Redesigning a small binder against PilT

The target was a protein from Desulfovibrionaceae listed as the twitching motility protein PilT, possibly just one domain of it. Its binding site combined helices bearing nonpolar side chains with short strands and loops containing aromatic and charged residues. The structures and outcomes described here were computed, and none was measured in an assay.

Target sequence: MVRFVLGGDLPHLANPPFRSAPANGIVEYPLKRRTSLKDALEAIGPPHTEVGALRVEGREVGFGHLLQAGQTIEVIPPEPPVDFTRPTRLKPWAPARPAFLADVNVGGLATQLRVLGFDTFYDNTLTDAEAAQMAEEERRIVLTRDRALLKRSKVVWGRLLRSGETEEQLLETLRFFGLAPPYASFTRCARCNEPLVPVDKKDVLHRLEPKTRKYYEKFTMCPSCGRIYWAGSHYERLGERLRNIAEAFYQS

Starting binder: NKELLKEVKELKKEFKEAGAGENPKLEKQLDKLEKKVEEGGSDEEILILIFSVIISFLLWMYDN

The 64-residue minibinder met the site with its first helix, third helix and C-terminal tail. Below, residues numbered up to 64 belong to the binder, and those above 100 to the target. Each mutant was built from the best design so far and compared with it.

F57Y, in the third helix, was computed to be unfavorable. The phenylalanine had rested against target Y235, L238, G239 and L242, whereas the tyrosine hydrogen-bonded to Y216. The new bond apparently did not repay the lost nonpolar contact, and the starting design stayed.

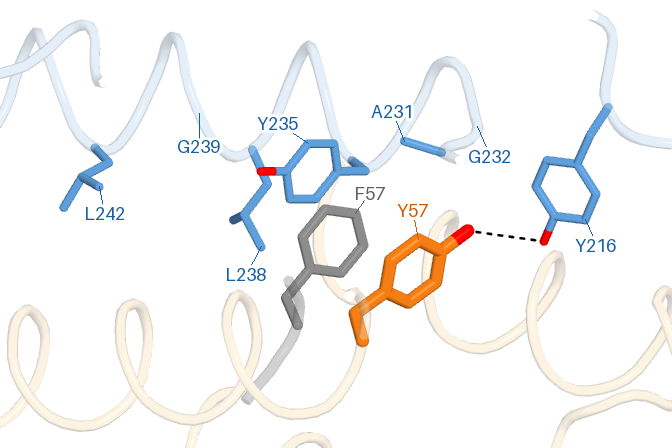
F57Y near target Y216, Y235, L238 and L242, with the old side chain gray, the new one orange and target residues blue. Each close-up shows one of several predicted models, with close polar atoms joined by dashes; some don't hold up in repeat predictions, and the text doesn't count them.

E44Y+F57Y+L58A, all in the third helix, was computed to be favorable and became the best design so far. Position 44 traded a salt bridge with target R175 for contact with L171 and F249. Y57 bonded to Y216 while touching Y235, and the smaller A58 kept V115 and F186 but lost S185. The binder also shifted on the target. Since F57Y alone had been unfavorable, its neighbors evidently mattered, though their shares could not be separated.

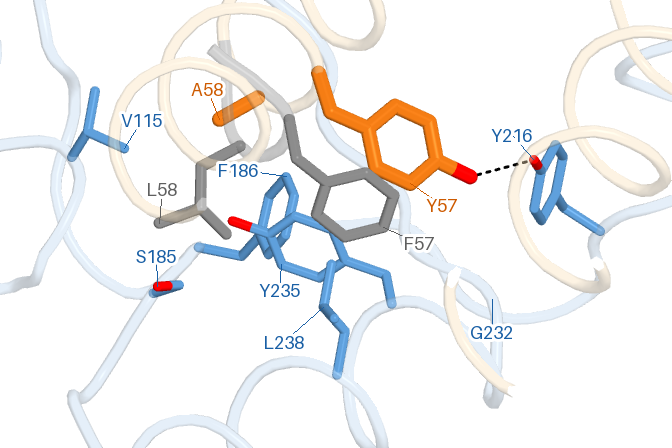
F57Y and L58A near target V115, F186, Y216 and Y235.

L59K, at the end of that helix, was computed to be unfavorable and was dropped. The leucine had only grazed target T111, V115 and A190, and the lysine grazed just T111. A charge was probably a poor match for this largely nonpolar edge.

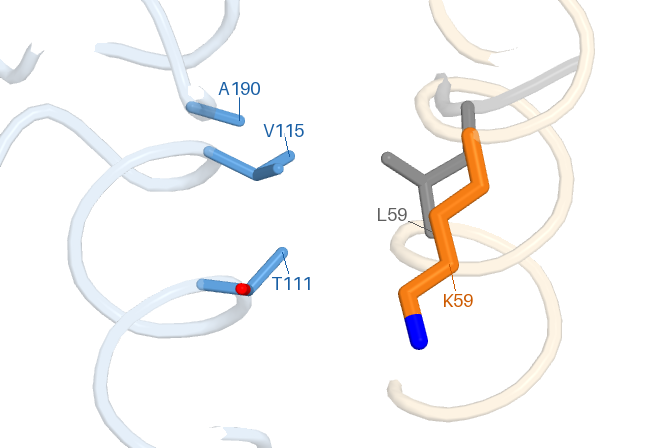
L59K near target T111, V115 and A190.

For E10K+E14S+Y57F, the computed effect was unfavorable, so the mutant was set aside. In the first helix, E10 had engaged target H234 and R237, and E14 had touched Y215 and H234 and hydrogen-bonded to Y216. Their replacements made only glancing contacts. F57 returned to L238, G239 and L242 as the binder moved. Losing these polar links, including both bonds to Y216, may explain the result.

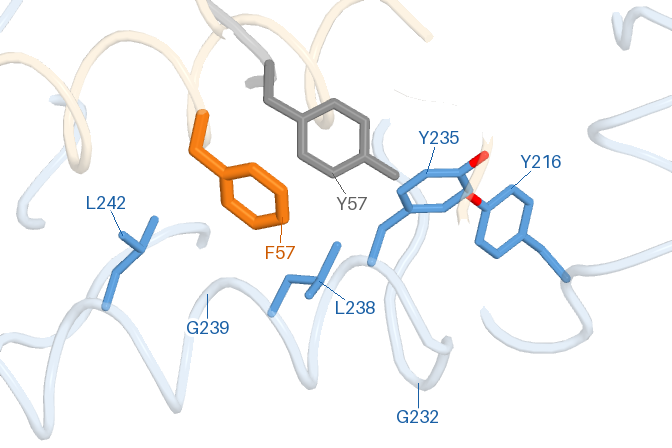
Y57F near target Y216, Y235, L238 and L242.

I54N, in the third helix, was computed to be unfavorable and was not kept. Both side chains touched target Y235, while the binder's tail lost contacts with Y216, Y229 and W230. An amide may have been costly to bury where a hydrocarbon had been.

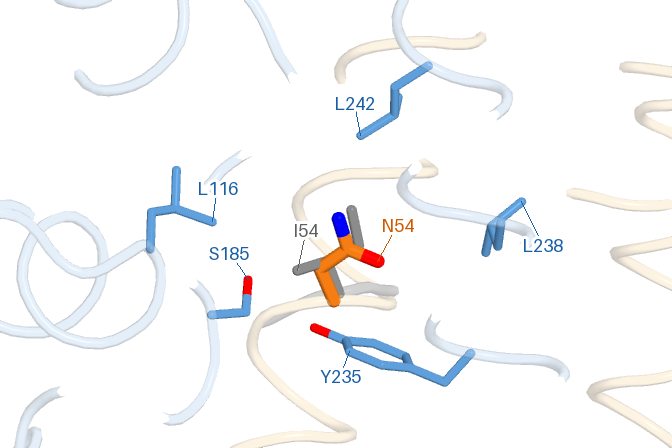
I54N near target L116, Y235, L238 and L242.

E10H was computed to be about neutral, leaving the best design so far in place. Histidine still touched target H234 but gave up the hydrogen bond to it and the salt bridge with R237. Those interactions therefore seemed dispensable.

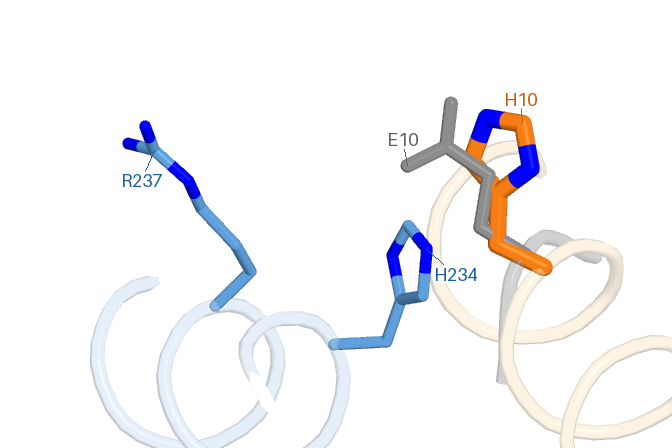
E10H near target H234 and R237.

The tail substitution Y62Q was computed to be favorable and was carried forward. Tyrosine had lain against target A190, R227 and Y229, whereas glutamine met L208 and W230. Binder L59 also settled against T111 and V115. The slimmer, flexible side chain may have allowed a better seating of the tail.

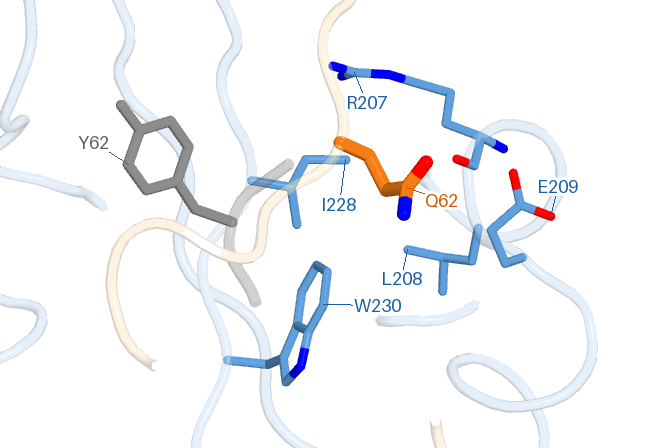
Y62Q near target R207, L208, I228 and W230, with the old binder laid onto the new pose.

E10A+A18I+M61V was computed to make little difference and was not adopted. A10 touched target H234 without the former hydrogen bond. At the end of the first helix, I18 added K211 to alanine's contacts with Y215 and Y216. In the tail, V61 kept R227 and Y229 but lost W230. The backbone of I54 gained a hydrogen bond to Y235, so gains and losses may have cancelled.

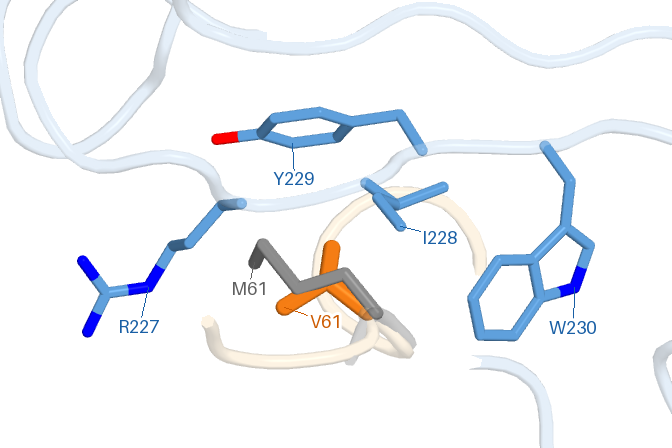
M61V near target R227, Y229 and W230.

With A18I+I50L+M61V, the computed outcome was again about neutral, and nothing was retained. I18 and the third helix's L50 kept their predecessors' partners, target Y215 and Y216 for the former and L238 and L242 for the latter. This time V61 held only W230, suggesting that the tail could sit in several ways.

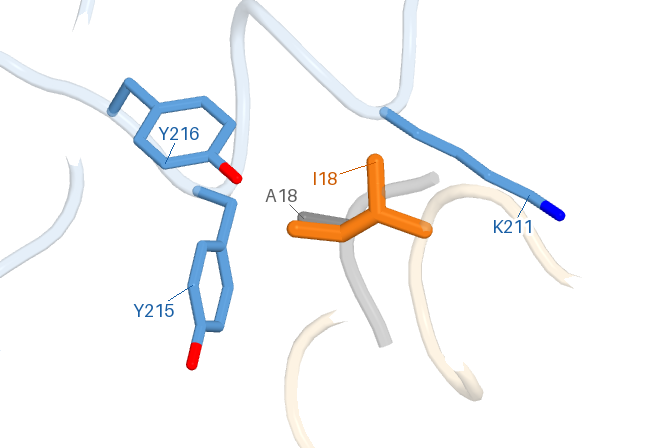
A18I near target K211, Y215 and Y216.

A18I alone was computed to be unfavorable and was discarded. Isoleucine met the same target tyrosines as alanine, Y215 and Y216, but nearby E14 lost its close contact with Y216. The branched side chain may have crowded this spot, a cost that other substitutions could have offset in the two preceding mutants.

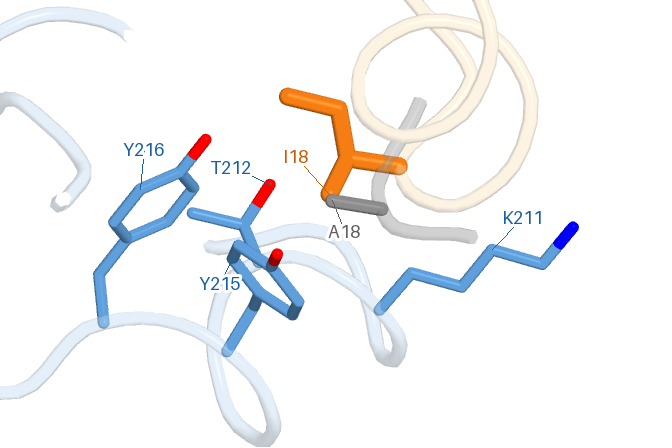
A18I near target K211, T212, Y215 and Y216.

A20T+F51W+D63E was computed to be strongly unfavorable and was left behind. In the third helix, F51 had nestled among target L116, L170, L171, L174, Y183 and L242, and tryptophan lost the first three. T20, in a loop, brushed T212 where alanine had made no steady contact. In the tail, E63 swapped a salt bridge with R227 for one with R207 and added hydrogen bonds involving the backbone at R227 and I228. An oversized ring at 51 was a plausible culprit, but it was not tested alone.

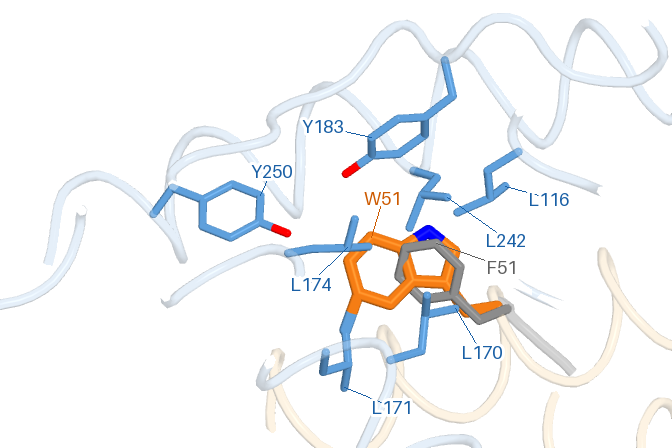
F51W near target L116, L170, L171, L174, Y183 and L242.

E10A+I50L+M61V was computed to be favorable and became the best design so far. A10 retained contact with target H234, minus the hydrogen bond, L50 stayed against L238 and L242, and V61 kept R227 and Y229 while losing W230. The I54 backbone bond to Y235 reappeared. These modest changes did not clearly explain the gain, although leaving out A18I, present in both similar neutral mutants, probably helped.

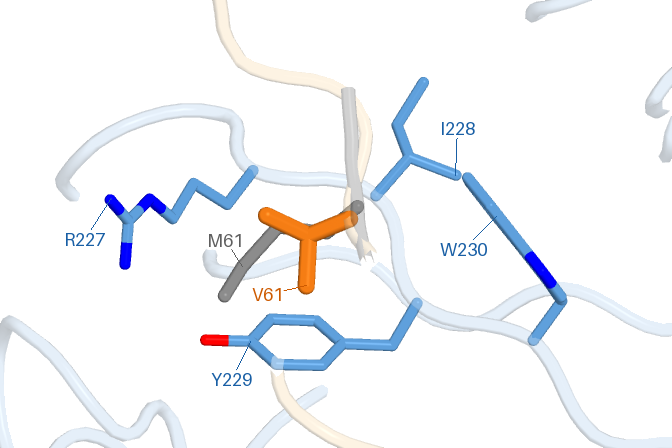
M61V near target R227, Y229 and W230.

L4W, near the start of the first helix, was computed to be strongly unfavorable and was not kept. Tryptophan touched target R241 and I245 just as leucine had, but the binder moved, breaking the contacts of E7 with R237 and A10 with H234, along with E14's hydrogen bond to Y216. The extra bulk may have levered the helix out of place.

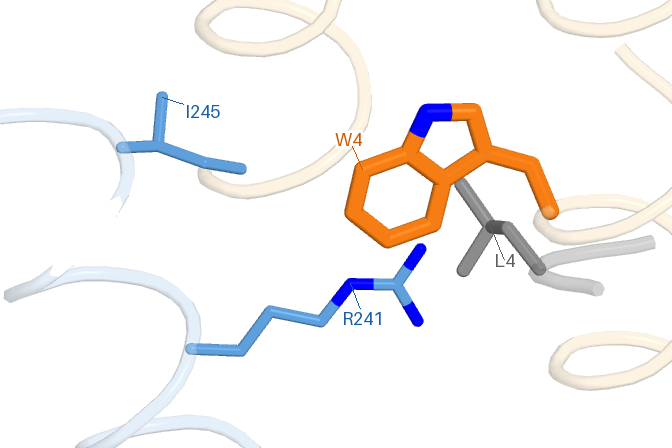
L4W near target R241 and I245, with the old binder laid onto the new pose.

For L11V, further along that helix, the computed effect was strongly unfavorable, and it too was dropped. Valine still reached target H234, yet the binder repositioned, and E7, A10 and E14 lost contacts with R237, H234 and Y216, respectively. Valine is shorter and less suited to helices than leucine, which may have unsettled this segment.

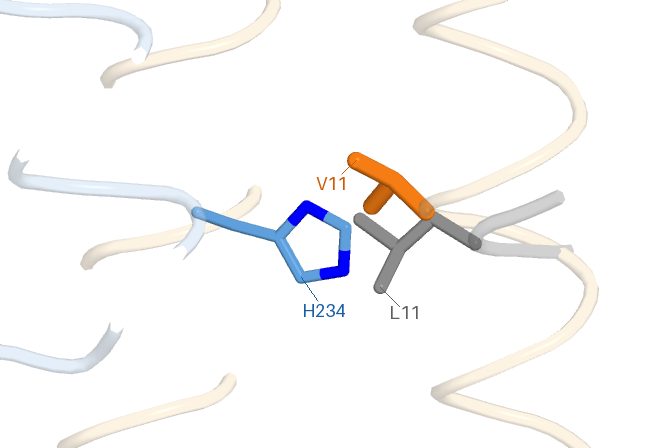
L11V near target H234, with the old binder laid onto the new pose.

Y44E+Y57F+W60F was computed to be strongly unfavorable, so the best design so far stood. E44 regained its salt bridge with target R175 but lost F249. F57 could not make tyrosine's hydrogen bonds to Y216 and the G232 backbone, and it left F186 and A231. In the tail, F60 merely skimmed W230, where tryptophan had pressed against both W230 and Y216. Any of these losses could have contributed.

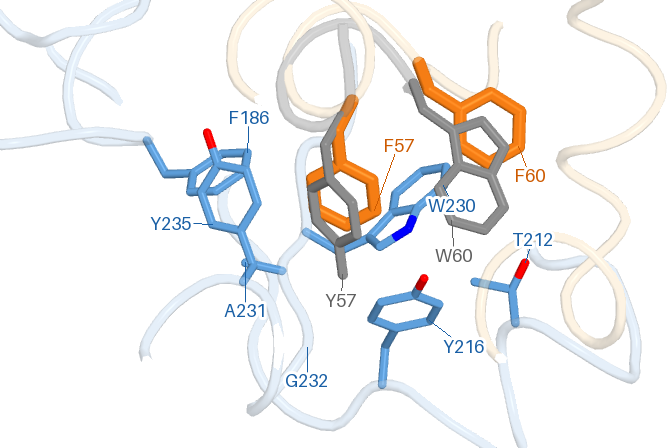
Y57F and W60F near target F186, Y216, W230, G232 and Y235.

The best design overall carried E10A+E44Y+I50L+F57Y+L58A+M61V+Y62Q. It was computed to be far more favorable than the start, with a confidently predicted interface.

Final binder: NKELLKEVKALKKEFKEAGAGENPKLEKQLDKLEKKVEEGGSDYEILILLFSVIISYALWVQDN

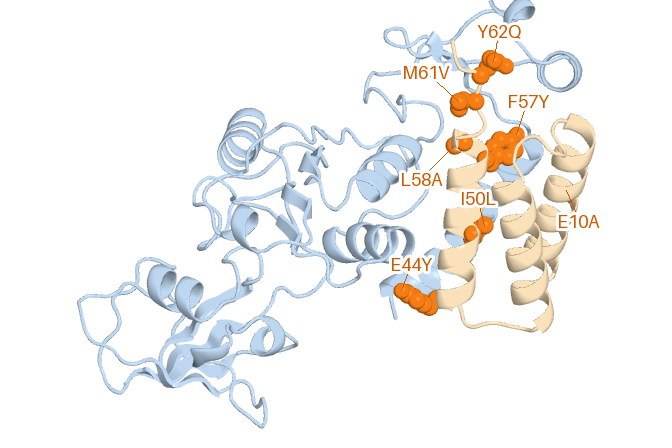
The final complex, with the target pale blue, the binder pale orange and the side chains that differ from the start as orange spheres.

Against this target, the predictions favored a nonpolar face on the third helix. L47, I48, L50, F51, I54 and I55 covered the target's helices, with F51 among leucines and Y183, and L59 at the edge. Tyrosine at 44 reached L171 and F249, while tyrosine at 57 linked to Y216 and G232, though these were favored only as a set with alanine at 58. In the tail, the models preferred glutamine to tyrosine at 62 and retained W60 against Y216 and W230, V61 against Y229, and an acidic D63 facing R191 and R227.

On the first helix, the predictions favored leucines at 4 and 11 and a small residue at 18, with E14 bonding to Y216. Position 10 did not need its charge. They argued against extra bulk at 4 and 18, valine at 11, asparagine at 54 and lysine at 59. Less certainly, since these changes came in groups, they also discouraged enlarging F51, shrinking W60 or removing the polar links to Y216.